The target is the antirestriction protein ArdA from Corynebacterium cystitidis.

Target sequence: MTWELMAFDPAAVPCSTYEDVAEWKNRAMHDPSYRGEESERANNFYLDLSEKFPAFNPDEADEEELDAMIEASDEVLLYDDLFVDYVADADYVYGWFGYGLAEKVEAFAREKAKELGLAYFDVNECTITMPDGSVLKK

Starting nanobody, numbered sequentially: QVQLQESGGGLVQPGGSLRLSCAASGDILGIHQYGWYRQSPGKQRELVATINFKGSTVHVYSVKGRFTISRENAKNAWYLQMNSLKPEDTGVYYCHARRMFGPGSWGQGTQVTVSS

Here is the predicted structure of the unmutated complex.
């Protein structure tokens, strides 16, 4: 499957506890009536992340281009490892990444979230790193 | 499956305008985000703009104030109004749509060429 992350603006989200954020995340992602407050920081995160890791679906790519990318990598990668996609809303960005990209994406995304003053939700570990470095845990 | 088809590309002089359209067909329920991307020769495909199902938009810095993404709910279509076009806007423009859960889809692309 894919490795996932979410960055969100903590000023726009009730985020005193892990449970507060988890409840908000469920509403933000599933409730069509949810309206977040516009966050220039979240928008800038999306722009910076997508510039570095552009959305790409190897299943719909030119086969020759995909083969050339895999051959040039010097790594044994499945083409599914190159997958990147995003959803952005007013106050958050959610991303899906091929596992071959996960280490590089995580390093960049954590630093970018810190730089921009965003909270980083590690969906896989169920932890949230706040801009001040404190961590909310389940 | 969702099938996407772009239209509206073409050749235009610097300073000119074009309007791109994307039509979605097939299994269109639950699309969460709609987008436009572009790819110039020798470069990676890059984000241009997105609009989500609630109307929230993002535009990359190089197109802010010149390009506007919009969507028509009833027609399952979205648009990119491109004004004050520059040679660096030249490329193949792709529409994109994705659900919160499930795969995204890409169109086949429409060429935009800005040249005197």
């Amino acid at each position: 499957m894919t490795w996932e992350l979410m960055a969100f603006d903590p000023a726009a989200v009730p985020c005193s506890t892990y449970e507060d954020v988890a409840e908000w995340k469920n509403r933000a992602m599933h409730d069509p009536s949810y309206r977040g407050e516009e966050s220039e920081r979240a928008n800038n995160f999306y722009l910076d992340l997508s510039e570095k890791f552009p959305a790409f679906n190897p299943d719909e790519a030119d086969e020759e281009e995909l083969d050339a990318m895999i051959e040039a990598s010097d790594e044994v990668l499945l083409y599914d490892d190159l997958f990147v996609d995003y959803v952005a809303d007013a106050d958050y960005v959610y991303g899906w990444f091929g596992y071959g990209l996960a280490e590089k994406v995580e390093a960049f995304a954590r630093e970018k979230a810190k730089e921009l003053g965003l909270a980083y939700f590690d969906v896989n570990e169920c932890t949230i790193t706040m801009p001040d470095g404190s961590v909310l845990k389940k | 499956q969702v099938q996407l088809q772009e239209s509206g590309g073409g050749l235009v002089q610097p300073g000119g305008s074009l309007r791109l359209s994307c039509a979605a067909s097939g299994d269109i329920l639950g699309i969460h985000q709609y987008g436009w991307y572009r790819q110039s020769p020798g470069k990676q495909r890059e984000l241009v703009a997105t609009i989500n199902f609630k109307g929230s938009t993002v535009h990359v810095y190089s197109v802010k104030g010149r390009f506007t993404i919009s969507r028509e709910n009833a027609k399952n279509a979205w648009y990119l109004q491109m004004n004050s076009l520059k040679p660096e806007d030249t490329g193949v423009y792709y529409c994109h749509a994705r659900r919160m859960f499930g795969p995204g889809s890409w169109g086949q692309g429409t060429q935009v060429t800005v040249s005197s």

All structures and outcomes here come from comparing computed predictions, not from measurements.

Problem: The binder's Q33, in CDR1, hydrogen-bonds to the backbone of target Y86 and A88, while F53, in CDR2, rests on target P32. Is predicted binding weaker or stronger with Q33Y+F53Y?

Solution: Far weaker. No reliable pose emerges. Tyrosine may fit poorly where the amide met the strand, but neither substitution is isolated.

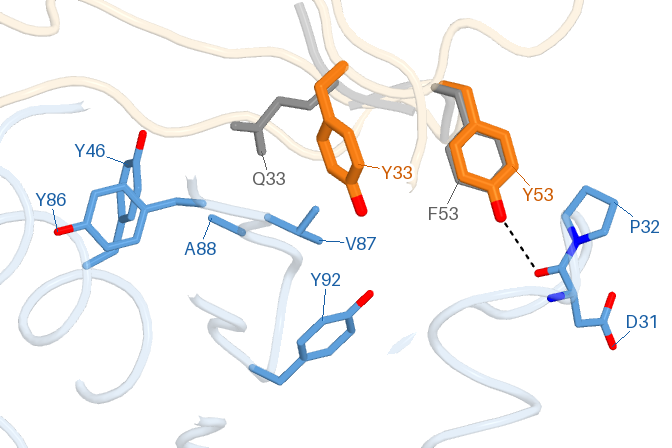
Q33Y+F53Y near target P32, Y86 and A88, with old side chains gray, new ones orange and target residues blue. Throughout, dashed lines are the polar contacts of just the one model drawn; a bond that most other predictions lack is treated as absent in the text.

Problem: V58, in CDR2, lies against target Y46 and L47. Is the modelled interaction likely to be reinforced by V58M?

Solution: No, likely undermined. Methionine touches target N43 and Y46 but leaves L47, suggesting that compact valine fits this helix better.

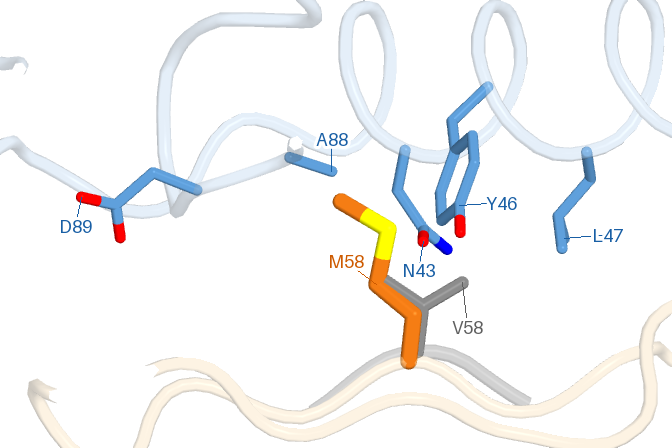
V58M beside target N43, Y46 and L47.

Problem: Q33 touches target V87 besides bonding to the neighboring backbone. Does Q33V at least match the best design so far?

Solution: No, it is predicted to fall far short, with no dependable pose. Valine's side chain cannot hydrogen-bond, so the amide probably matters.

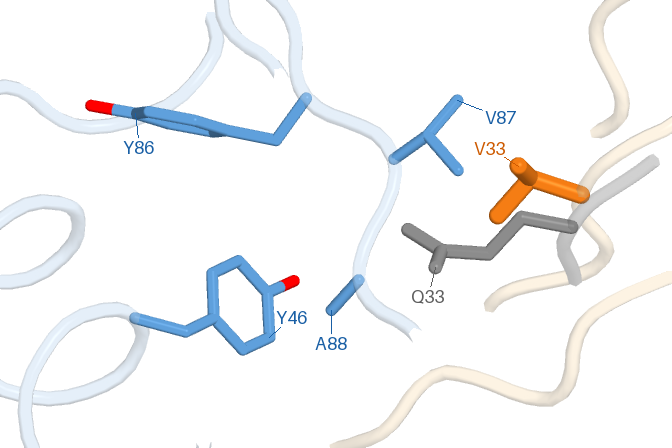
Q33V beside target Y86, V87 and A88.

Problem: N52, in CDR2, hydrogen-bonds to target D89. Is the predicted effect of N52S on affinity enhancing, neutral or detrimental?

Solution: Enhancing, so N52S is kept. Serine retains the bond and nestles against D89. Binder K54 loses its salt bridge to D89 but gains contacts with target A28 and Y34. The smaller side chain may let the loop settle closer.

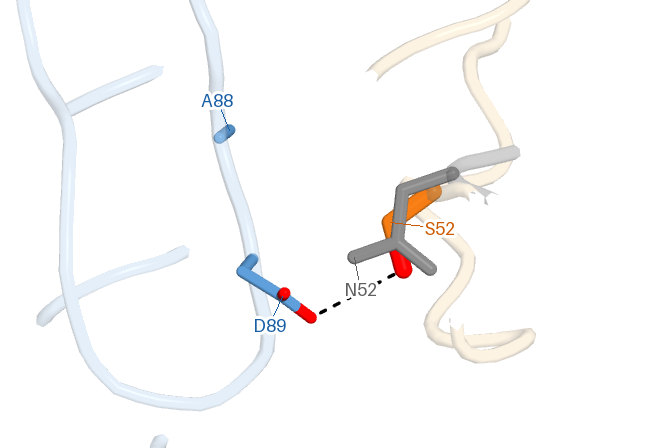
N52S beside target A88 and D89.

Problem: R99, in CDR3, only grazes target V87 and W96. Does predicted binding rise after R99T?

Solution: No, it stays about flat, and R99 remains. Threonine is equally peripheral, which probably explains the indifference.

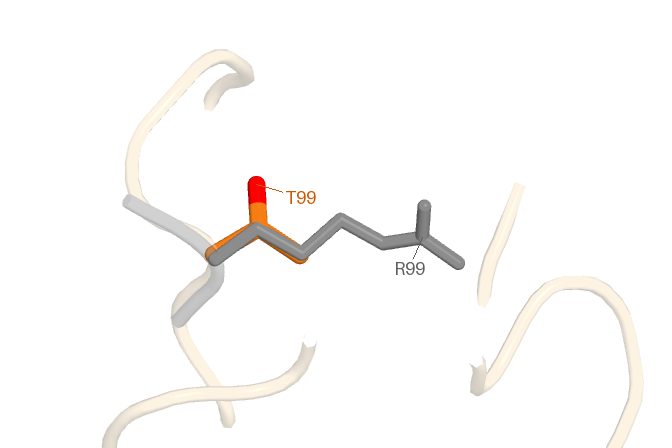
R99T, with no target residue close enough to draw.

Problem: F53 touches target P32, and F101, in CDR3, touches target H30. Is predicted binding weaker or stronger with F53A+F101L?

Solution: Neither, so the mutant is set aside. Neither replacement keeps a steady contact, suggesting that these rings contribute little.

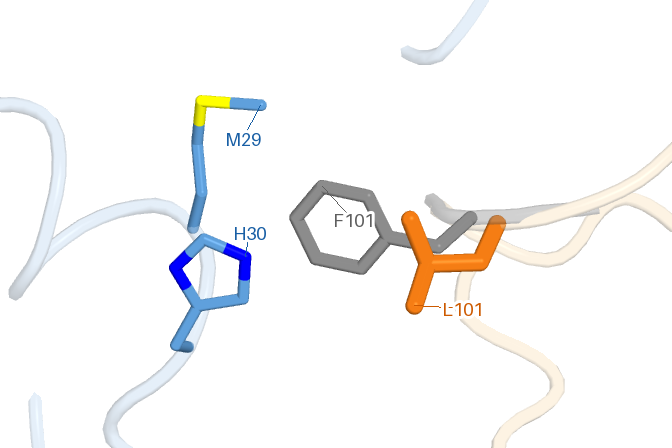
F101L near target M29 and H30.

Problem: S56, in CDR2, hydrogen-bonds to target E38 and the A90 backbone, and lies against D89. Is S56D likely to reinforce the modelled interaction?

Solution: No, it likely undermines it severely. No credible pose is found, plausibly because E38 and D89 repel the added negative charge.

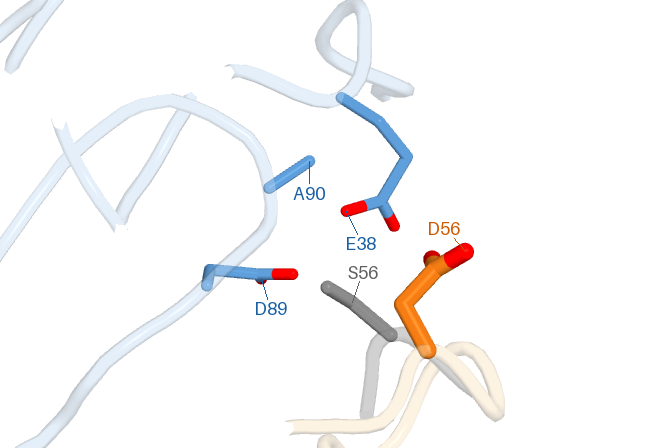
S56D laid onto the earlier design's pose, near target E38, D89 and A90.

Problem: F101 still leans on target H30. Does F101Q clear the bar set by the best design so far?

Solution: Yes, it is predicted to surpass it, and is carried forward. Glutamine makes no lasting contact, while binder M100 gains target Y94. A polar residue may suit this exposed spot, though the contacts do not clearly explain the gain.

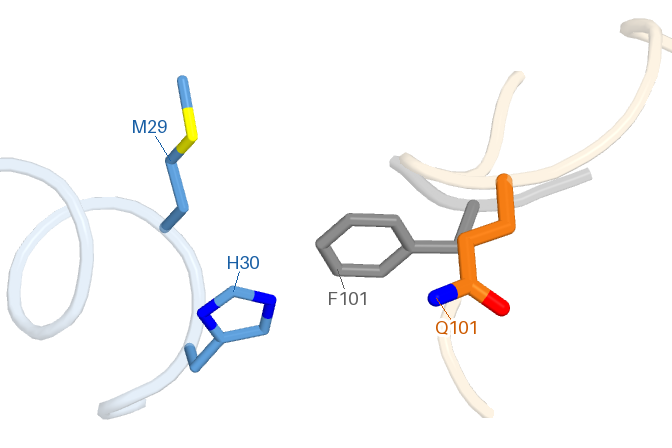
F101Q near target M29 and H30.

Problem: G104, in CDR3, barely reaches target N57, E60 and D85. How would you classify the predicted effect of G104N on affinity?

Solution: Detrimental, despite new hydrogen bonds to N57 and D85. These may not repay the cost of stripping water from polar groups.

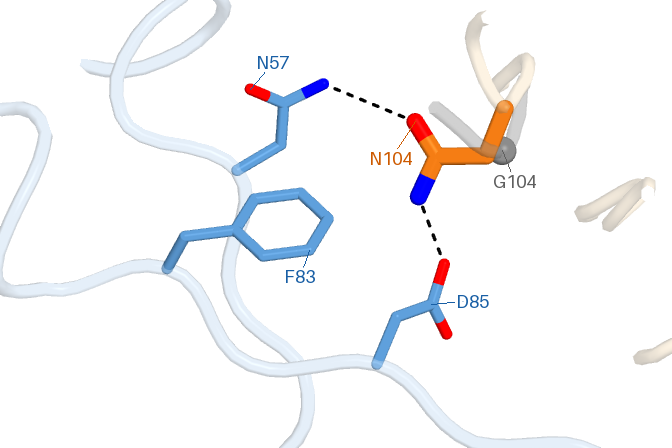
G104N beside target N57, F83 and D85.

Problem: K54, in CDR2, hydrogen-bonds to the backbone of target A28 and Y34 and also to R35, while P103, in CDR3, skims target N57. Does predicted binding rise after K54H+P103K?

Solution: Yes, it rises, and both substitutions are kept. H54 hydrogen-bonds to target D89 and the backbone of D31 and Y34. K103 forms salt bridges with target D59 and D80 and lies on F83. Both seem suited to this acidic surface, but their contributions cannot be separated.

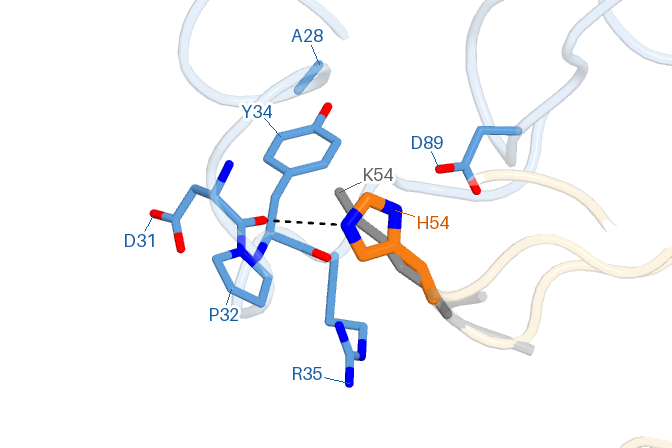
K54H among target D31, Y34, R35 and D89.

Problem: M100, in CDR3, sits among target M29, V87, Y94 and W96. Is predicted binding weaker or stronger with M100P?

Solution: Much weaker. Proline only brushes W96. It probably leaves this hydrophobic patch unfilled and may also distort the loop.

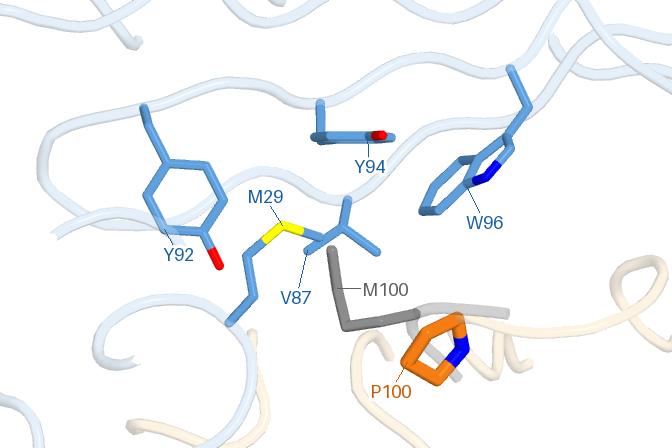
M100P near target M29, V87, Y94 and W96.

Problem: Q33 now touches target V87 and hydrogen-bonds to the A88 backbone. Is Q33N likely to reinforce the modelled interaction?

Solution: No, it likely leaves it as is, and Q33 stays. Asparagine preserves these contacts. Given the valine and tyrosine mutants, the amide appears more important than its reach.

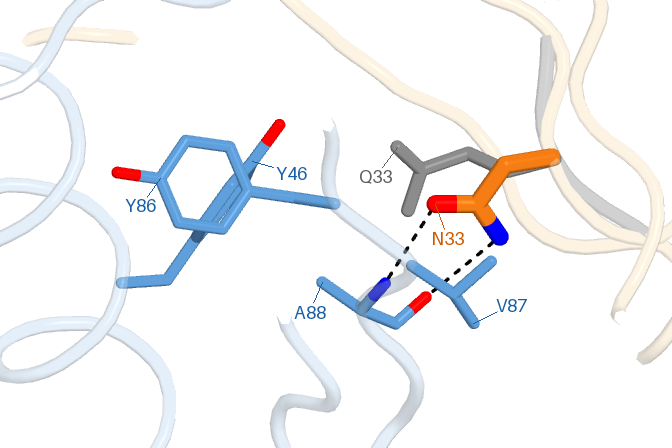
Q33N beside target V87 and A88.

Problem: S56 bonds to target E38 and A90, while R98, in CDR3, forms a salt bridge with target D85 and lies across V87 and W96. Does S56G+R98V at least equal the best design so far?

Solution: No, it is predicted to fall short. Glycine loses the serine's bonds, and valine touches D85 and V87 without the salt bridge or W96. Either loss could be responsible.

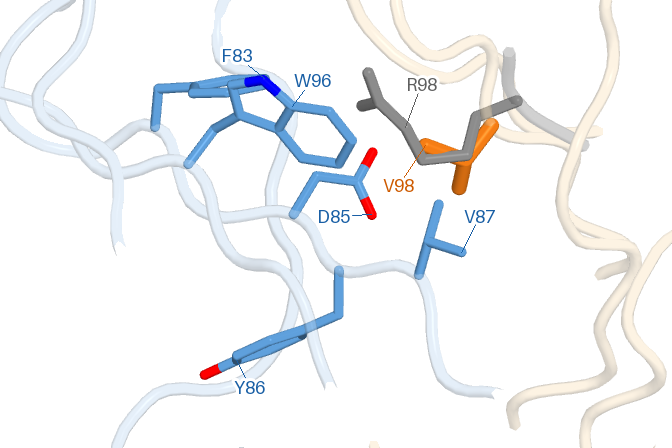
R98V near target D85, V87 and W96.

Problem: G104 remains at the fringe of target N57 and D85. Is the predicted effect of G104T enhancing, neutral or detrimental?

Solution: Detrimental. Threonine hydrogen-bonds to D85, but binder K103 loses target D80 and F83. As with asparagine, a new polar contact seems not to cover its cost.

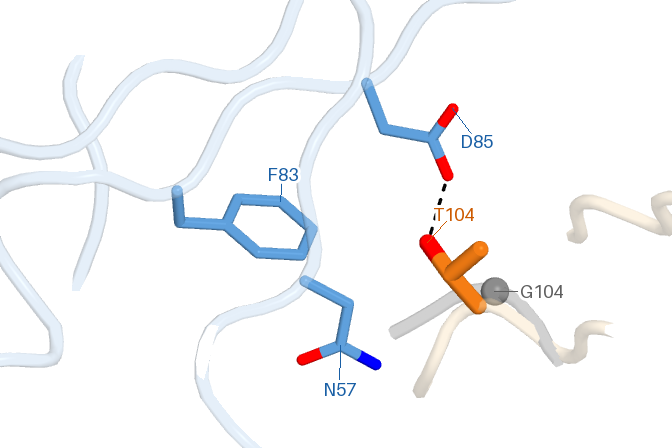
G104T beside target N57, F83 and D85.

Problem: T50, in CDR2, presses against target Y46. Does predicted binding rise after T50A?

Solution: No, it falls. Alanine scarcely reaches the ring, so threonine's extra bulk probably provides useful packing.

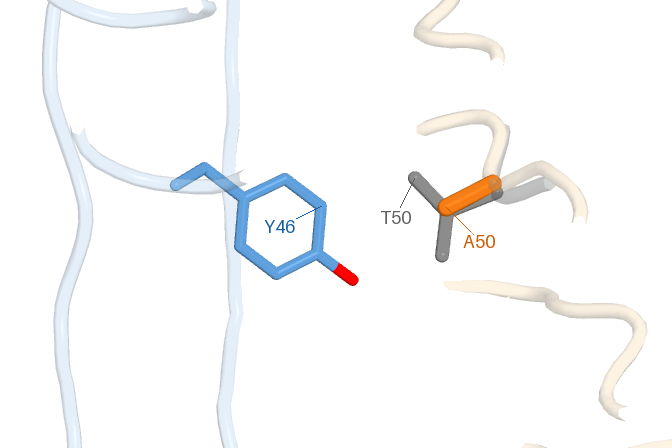
T50A beside target Y46.

Problem: S52 and H54 both hydrogen-bond to target D89, and H54 also holds the backbone of D31 and Y34. Is predicted binding weaker or stronger with S52K+H54Y?

Solution: Far weaker, with no trustworthy pose. Although lysine complements D89 in charge, either larger side chain could crowd this site.

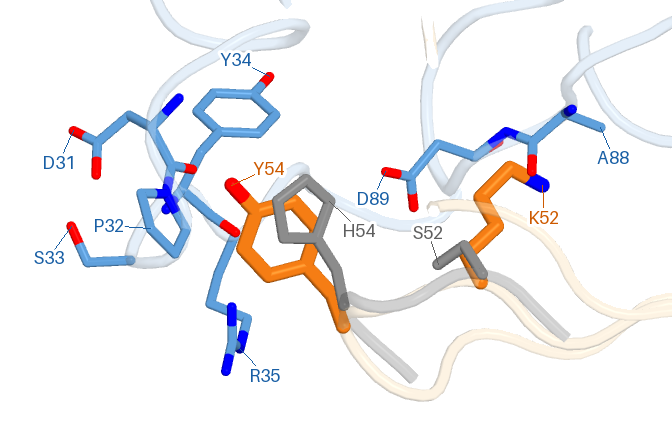
S52K+H54Y laid onto the earlier design's pose, near target D31, Y34 and D89.

Problem: R98 engages target D85, V87 and W96, while G104 hardly touches N57 and D85. Is R98G+G104L likely to reinforce the modelled interaction?

Solution: No, it likely leaves it unchanged, and the mutant is not adopted. G98 gives up nearly all contact, while L104 packs against target N57, F83 and D85 and bonds to N57 through its backbone. That gain may offset the lost arginine, though neither substitution is tested alone.

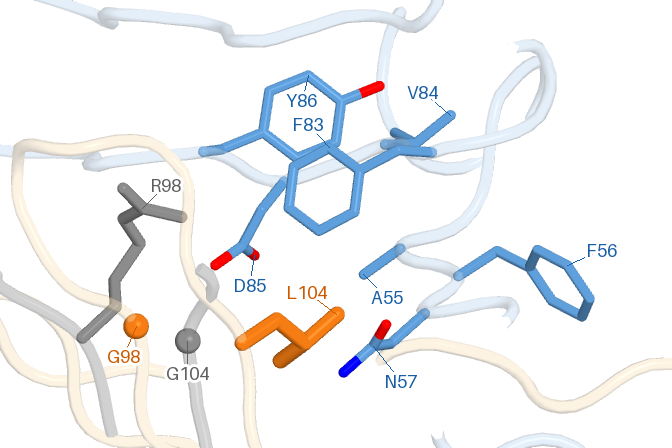
R98G+G104L near target N57, F83 and D85.

Problem: S52 offers its hydroxyl to target D89. Does S52A hold level with the best design so far?

Solution: No, it is predicted to fall short. Alanine touches D89 without bonding, and binder H54 loses its bonds to D31 and D89. The hydroxyl probably helps position the loop.

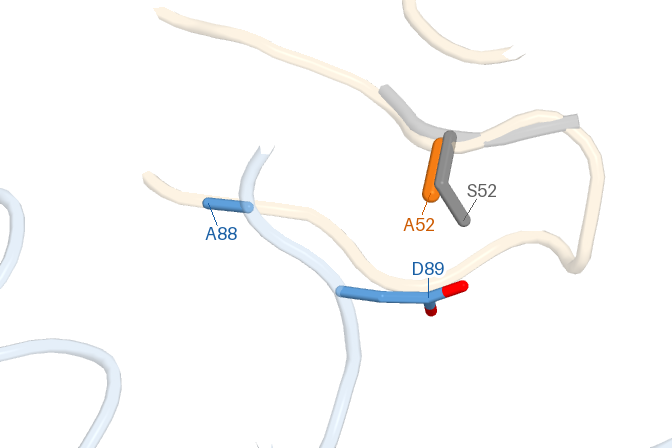
S52A beside target A88 and D89.

The best design overall carries N52S+K54H+F101Q+P103K and is predicted to bind far better than the start.

Final sequence: QVQLQESGGGLVQPGGSLRLSCAASGDILGIHQYGWYRQSPGKQRELVATISFHGSTVHVYSVKGRFTISRENAKNAWYLQMNSLKPEDTGVYYCHARRMQGKGSWGQGTQVTVSS

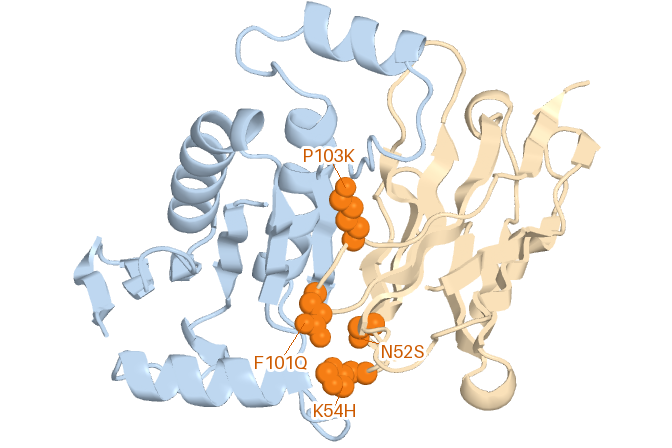
The final complex, with the target pale blue, the binder pale orange and side chains that differ from the start as orange spheres.

The predictions favor a binder that meets this acidic target with well-fitted hydrogen-bond donors. Around target E38 and D89, that means serines at binder positions 52 and 56. An amide at 33 suits the backbone of target A88. H54 and K103 are favored as a pair, the lysine reaching target D59 and D80. R98 pairs with target D85, though it appears dispensable when leucine occupies 104.

For packing, the predictions favor M100 on the patch formed by target M29, V87, Y94 and W96, and compact T50 and V58 against the helix bearing target Y46. Glutamine is preferred to phenylalanine at binder position 101.

They disfavor a negative charge at 56, valine at 33, proline at 100, methionine at 58, alanine at 50 or 52, enlarging 52 and 54 together, and asparagine or threonine at 104, even where these add hydrogen bonds.